The site on the molybdopterin synthase sulfur carrier subunit posed a mixed chemical problem. Nonpolar side chains on its strands lay beside charged and polar loops and a tail rich in proline and glycine. A binder had to cover the greasy surface while finding partners for the polar groups it took away from water. All structures and binding outcomes here came from computation, not measurement.

Target sequence: MLWATKKRVGLFAHNSALVVVLYFAKSAELAGVRTETISVPQQITSLQLWEEIVKRHSRLAAIQDQVVFAVRQEYVLLGDQLVVLNPGDEVAVIPPISGG

Starting design, an 86-residue minibinder: SLAAYGKGLLELLKDPKLRPTVKFLVKLEGKEPDAFVRVLAYIGEEARADSEEKARRFRELLADYKERYRDDPARRAAIEEVERLQ

Backbone model:
Amino acid sequence: MLWATKKRVGLFAHNSALVVVLYFAKSAELAGVRTETISVPQQITSLQLWEEIVKRHSRLAAIQDQVVFAVRQEYVLLGDQLVVLNPGDEVAVIPPISGG
Amino acid sequence: SLAAYGKGLLELLKDPKLRPTVKFLVKLEGKEPDAFVRVLAYIGEEARADSEEKARRFRELLADYKERYRDDPARRAAIEEVERLQ
């Protein structure tokens, strides 16, 4: 608790970014929105970023192994590698094409 | 530039509902081909569900992309697959 509170005290006011999350087809259906803005740490692992999205839209967990995850229009593998996010960056949850 | 795009894309960009997705599609040009095709197909589904006018504008967009990628058989084939879903 205290360390998390210290991280949120304005001494490092630029450690979060507002990013735009884009949803398509099945992922938009499961999220209930086509686009949204979320606040996340500027340095976050790709897996942690995905987990932040799933916390907001728990139904997305069902398609985790089917979607491509993209940051700034580049594929990102879910894992422990850090992603650096700037304000206004786009994060996309792109499911496979539905056959019908 | 916008001058390089036909009426279909430009009219779809005027719809506030579709605009963020169409803008994202344009940014995918020349990047992740599978993502491009997935997003293109999604725009088609949304356009058809919305109105016949939007569906016509989407078909114009497909024709433009088929010409743009005329020398890229894989992308052209993928665009033709999206066309068959219309």
């Amino acid at each position: 608790m205290l360390w998390a509170t210290k991280k949120r005290v304005g001494l490092f006011a630029h450690n979060s970014a507002l990013v735009v999350v884009l949803y398509f087809a099945k992922s938009a259906e499961l999220a209930g929105v086509r686009t949204e803005t979320i606040s996340v740490p500027q340095q976050i692992t790709s897996l942690q970023l995905w987990e932040e999205i799933v916390k907001r839209h728990s139904r997305l967990a069902a398609i985790q192994d089917q979607v491509v995850f993209a940051v700034r229009q580049e594929y990102v593998l879910l894992g422990d590698q850090l992603v650096v996010l700037n304000p206004g960056d786009e994060v996309a949850v792109i499911p496979p094409i539905s056959g019908g | 530039s916008l001058a390089a795009y036909g009426k279909g894309l430009l009219e779809l960009l005027k719809d506030p509902k579709l605009r963020p997705t169409v803008k994202f599609l344009v940014k995918l040009e020349g990047k992740e081909p599978d993502a491009f095709v997935r997003v293109l197909a999604y725009i088609g589904e949304e356009a058809r569900a919305d109105s016949e006018e939007k569906a016509r504008r989407f078909r114009e967009l497909l024709a433009d992309y088929k010409e743009r990628y005329r020398d890229d058989p894989a992308r052209r084939a993928a665009i033709e697959e999206v066309e068959r879903l219309q």

Each candidate was made from the running best and compared with it, beginning with this design.

## Candidate 1: Y42Q

Y42Q, in binder helix 3, was predicted to be harmful and was not kept. The tyrosine had rested against target F24 and A25 and hydrogen-bonded to target R34. The glutamine variant could not be placed reliably, so lost ring packing was only a possible cause.

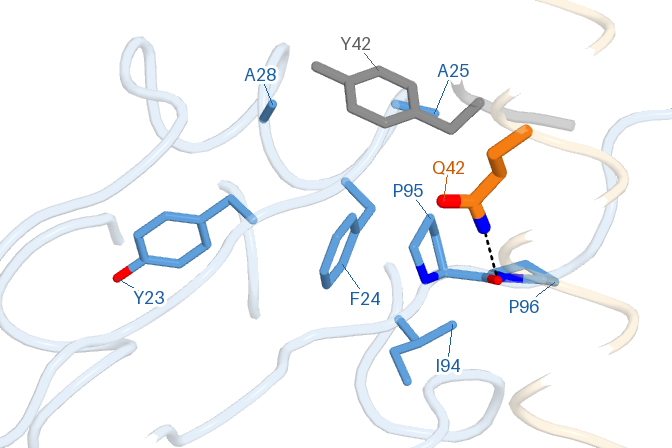
Y42Q near target F24 and A25, with the old side chain in gray, the new one in orange and target residues in blue. Only one of the repeated predictions is pictured each time, with dashes for its possible hydrogen bonds; a bond that most other predictions lack is treated as absent in the text.

## Candidate 2: K27F

K27F, in helix 2, ranked lower. The lysine had touched target Q73 and formed a salt bridge with target E90. The new binding arrangement was uncertain, but phenylalanine had no charge with which to replace that pairing.

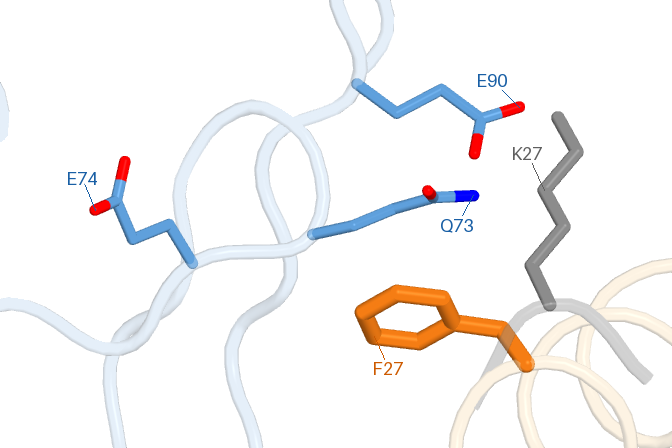
K27F beside target Q73, E74 and E90.

## Candidate 3: F24E

Predicted binding was weaker with F24E. Binder F24, in helix 2, had nestled among target L22, F24, Q73 and A92. No dependable complex emerged with glutamate, plausibly because burying a charge in a mostly nonpolar patch is costly.

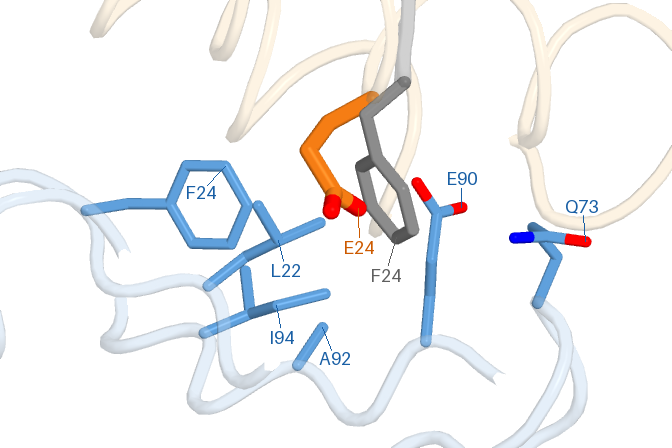
F24E, overlaid on the earlier pose, among target L22, F24, Q73 and A92.

## Candidate 4: F24A

F24A was computed to be unfavorable, and its placement was unclear. Alanine removed the ring from the same patch without adding a charge, suggesting that the ring's bulk mattered as well as its nonpolar character.

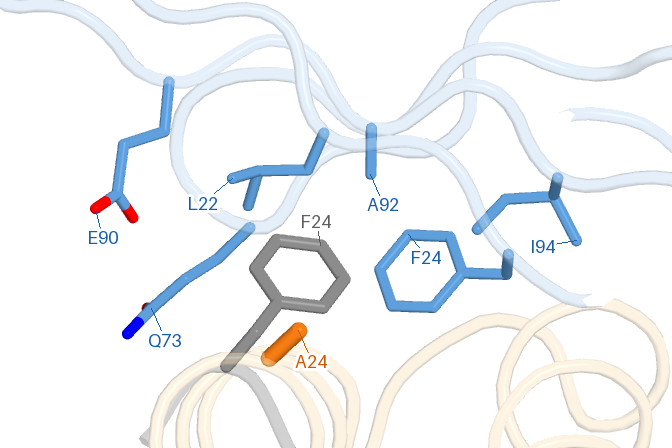
F24A among target L22, F24, Q73 and A92.

## Candidate 5: R38H

R38H, in helix 3, ranked lower. Arginine had stretched along target V68 and I94 through I97, hydrogen-bonding to the backbone of I94 and P95. Histidine gave no trustworthy pose and probably lacked the reach to do the same.

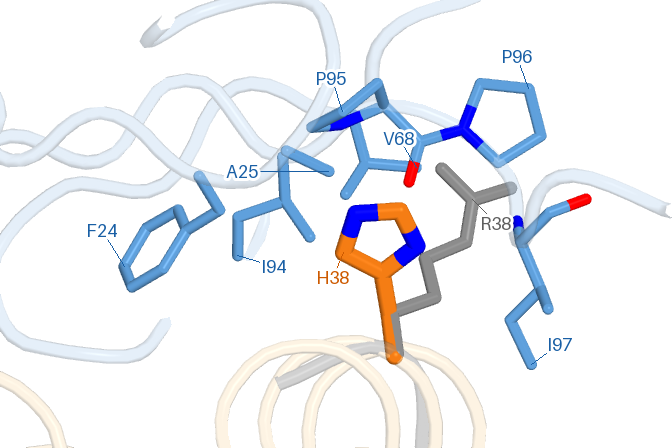
R38H, overlaid on the earlier pose, near target V68 and I94 through I97.

## Candidate 6: A35R

A35R, in helix 3, was predicted to be harmful. Alanine had sat against target Y75, close enough for its own backbone to hydrogen-bond to that residue. Arginine may have crowded this approach, though its modelled position was too doubtful to tell.

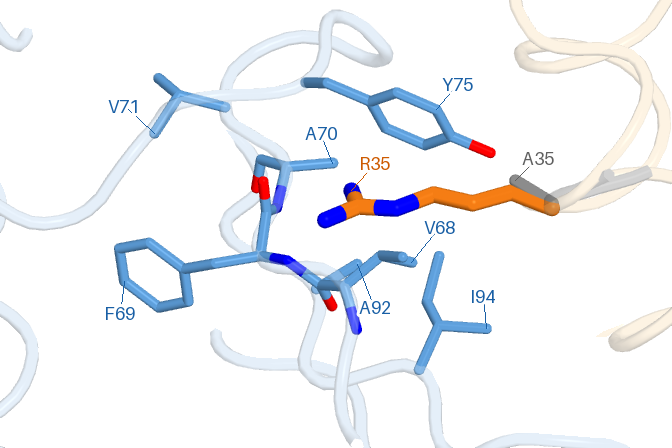
A35R, overlaid on the earlier pose, near target V68, A70 and Y75.

## Candidate 7: E32Y

The loop edit E32Y weakened predicted binding. Glutamate had touched target Y75 and hydrogen-bonded to its backbone. The variant's contacts could not be established, but a bulky ring may have been unable to reproduce that bond.

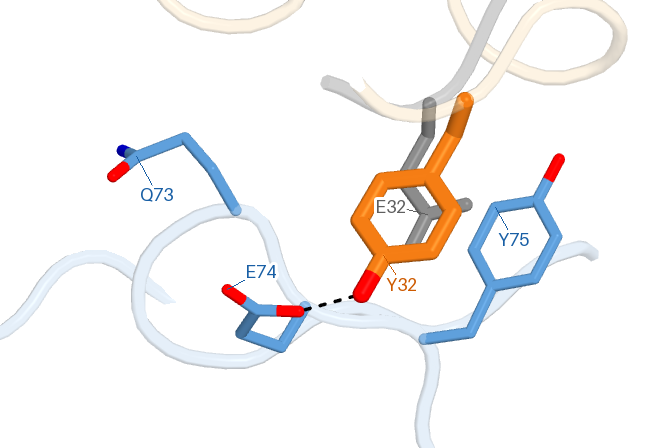
E32Y beside target Q73, E74 and Y75.

## Candidate 8: R38D

R38D was computed to be unfavorable, leaving the starting design as the running best. The geometry was unresolved, but short, negative aspartate could supply neither arginine's long packing surface nor its hydrogen-bond donors for the target backbone.

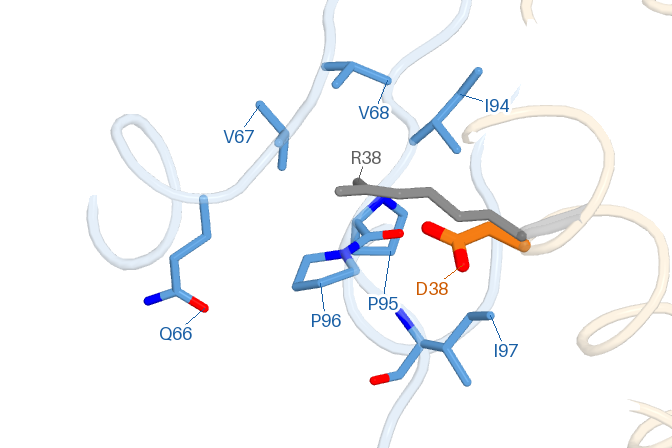
R38D, overlaid on the earlier pose, near target V68, I94 and P95.

## Candidate 9: Y42A

Y42A ranked far higher and became the running best. Alanine kept contact with target F24 while giving up tyrosine's contacts with target A25 and R34. Nearby, binder E45 gained a hydrogen bond to target S98, and binder E46 met target A25 and bonded to its backbone.

A small side chain apparently let helix 3 settle into a better fit. Glutamine may have sacrificed the ring without freeing enough room.

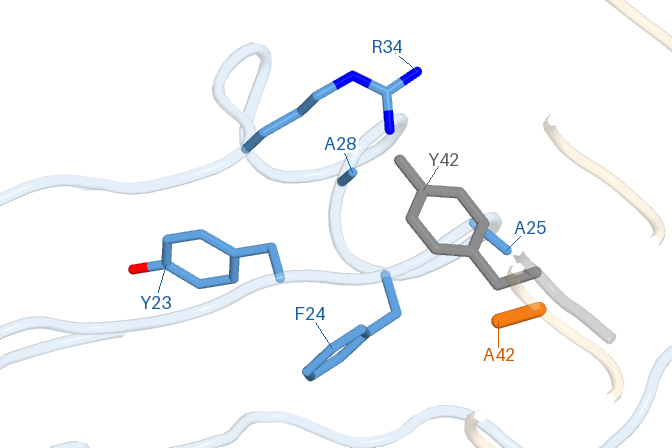
Y42A near target F24, A25 and R34.

## Candidate 10: T21H

Predicted binding was much stronger with T21H, in helix 2, and the edit was carried forward alongside Y42A. Threonine had touched only target F24. Histidine retained that contact, leaned against and hydrogen-bonded to target R34, and bonded to the backbone of target Y23 and R34. Its polar ring seemed well suited to this border between nonpolar surface and exposed backbone.

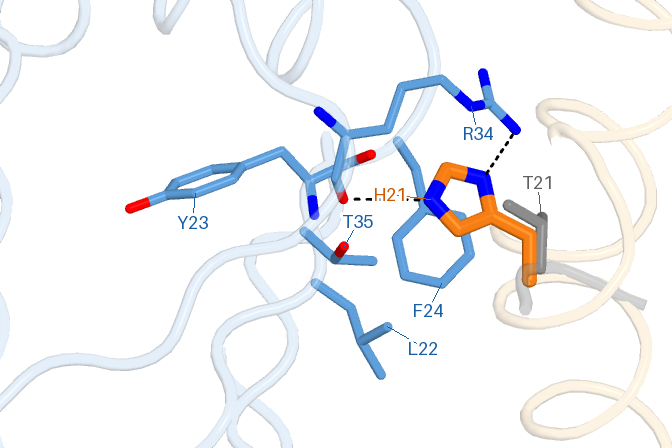
T21H beside target Y23, F24 and R34.

## Candidate 11: K27Y

K27Y was predicted to be very harmful. Tyrosine still reached target Q73, but the salt bridge to target E90 vanished, as did binder F24's contact with E90. Both aromatic replacements therefore pointed to the value of a positive charge here.

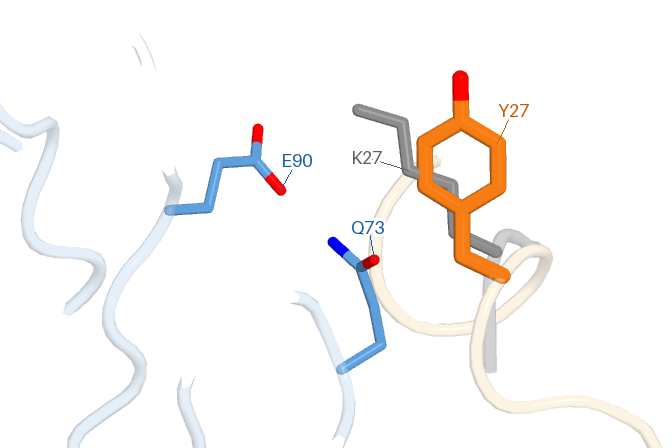
K27Y beside target Q73 and E90.

## Candidate 12: F24K

F24K ranked far lower. The ring had been touching target L22, F24, Q73, E90 and A92, whereas lysine yielded no reliable arrangement. Even with an acidic neighbor available, a flexible, charged chain appeared to be a poor substitute for aromatic packing.

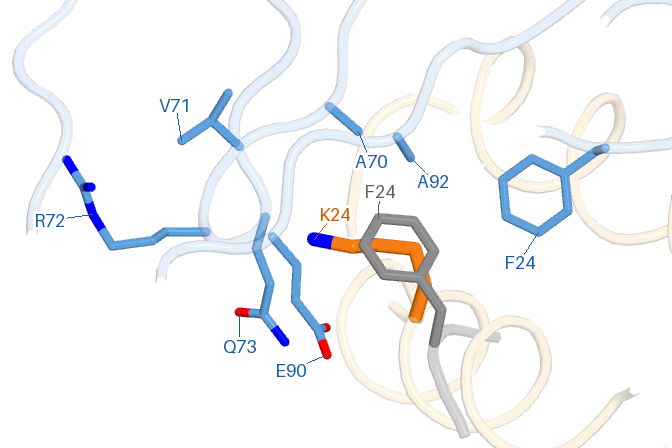
F24K among target F24, Q73, E90 and A92.

## Candidate 13: H21L

H21L was computed to be strongly unfavorable. Leucine touched target F24 but lost histidine's hydrogen bonds, and binder F24 slipped away from target L22 and F24. Nonpolar bulk alone seemed insufficient at position 21, where polar bonds may have helped align the helix.

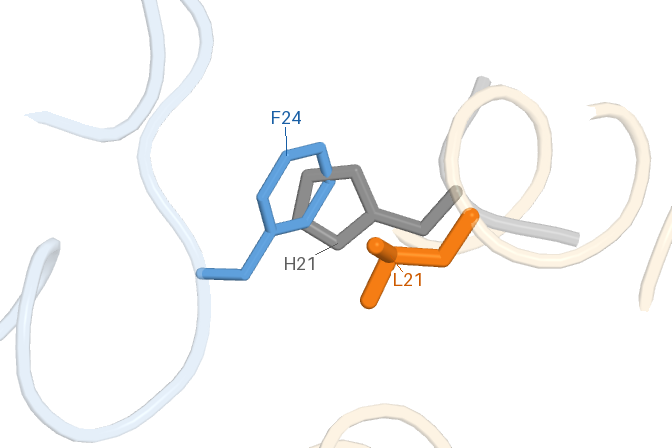
H21L beside target F24, with the earlier binder overlaid on the new pose.

## Candidate 14: A41K

A41K, in helix 3, made predicted binding much weaker. Lysine traded alanine's contact with target I97 for a hydrogen bond to the backbone of target S98. Elsewhere, binder K17 and R38 lost hydrogen bonds to target R34 and Q66, respectively. The new bond presumably did not repay those losses.

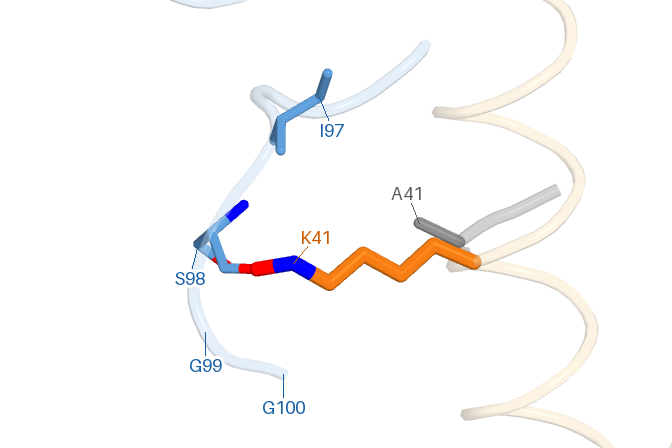
A41K beside target I97 through G100.

## Candidate 15: V39M

V39M, in helix 3, ranked far lower. Methionine touched target F24 and I94 just as valine had, so its own contacts did not explain the result. Binder P20 lost contact with target T35, and binder H21 lost its bond to the target R34 backbone, hinting that the longer side chain disturbed helix 2.

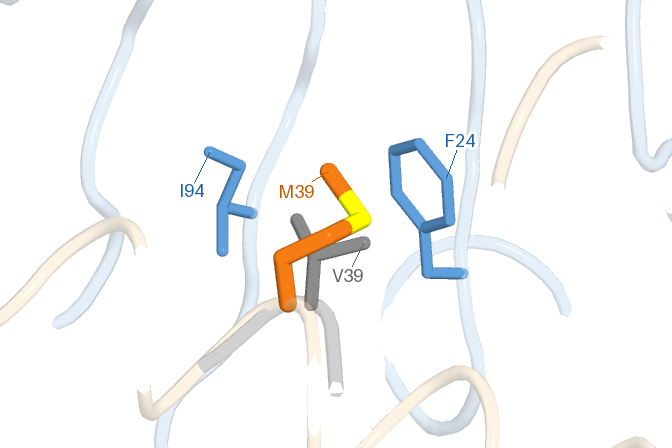
V39M beside target F24 and I94.

## Candidate 16: K17E

The loop edit K17E was predicted to be helpful and joined T21H/Y42A in the running best. Lysine's backbone had hydrogen-bonded to target R34, which glutamate only grazed. Binder D34 gained a hydrogen bond to target Y75, while binder E46 exchanged its salt bridge with target R34 for packing and a bond through its own backbone. Removing a positive charge near that arginine may have eased repulsion.

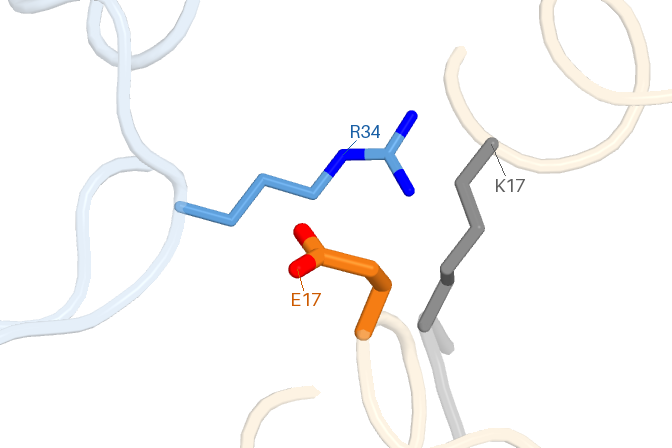
K17E near target R34.

## Candidate 17: R38Y

Predicted binding was far weaker with R38Y, which was set aside. Tyrosine preserved contact with target V68 and I97 but lost target I94 and the bond to the P95 backbone. Binder D34 also lost its bond to target Y75. Like histidine and aspartate, tyrosine apparently could not match arginine's combination of reach and hydrogen bonding.

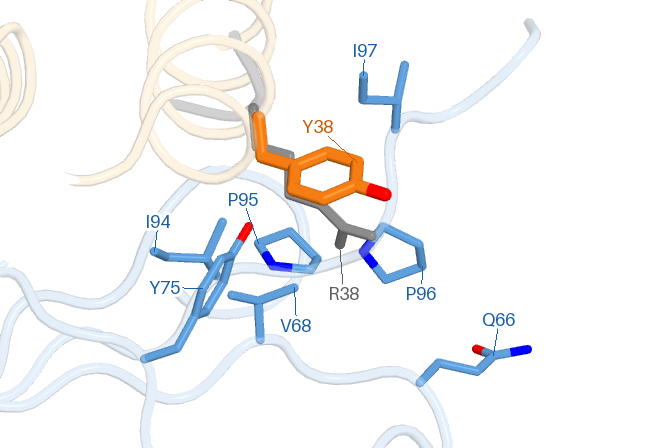
R38Y among target V68, I94, P95 and I97.

## What the predictions favored

The overall best was K17E/T21H/Y42A, which ranked far higher than the start and had a confidently modelled interface.

Final sequence: SLAAYGKGLLELLKDPELRPHVKFLVKLEGKEPDAFVRVLAAIGEEARADSEEKARRFRELLADYKERYRDDPARRAAIEEVERLQ

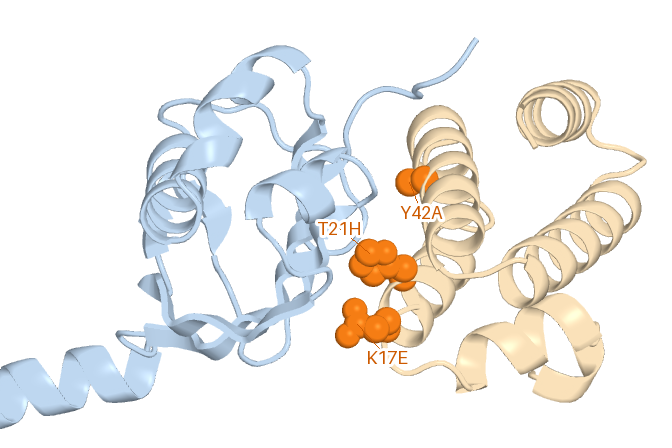
The whole final complex, with the target in pale blue, the binder in pale orange and side chains that differ from the start as orange spheres.

The predictions favored a closely fitted nonpolar center: phenylalanine at binder position 24 against target L22, F24 and A92, and compact valine at 39 against target F24 and I94. Small alanines were preferred at binder positions 35, 41 and 42, facing target Y75, I97 and F24, respectively.

Around that center, they favored specific polar partners on the binder: H21 for the target R34 backbone, K27 for target E90, and R38 for the target P95 backbone. Glutamate was preferred to lysine at binder position 17, and to tyrosine at 32 in the starting design. The changes to avoid, by these predictions, were charging or shrinking binder F24, lengthening the side chains at 35, 39 or 41, and trading the polar interactions at 21, 27 or 38 for packing alone.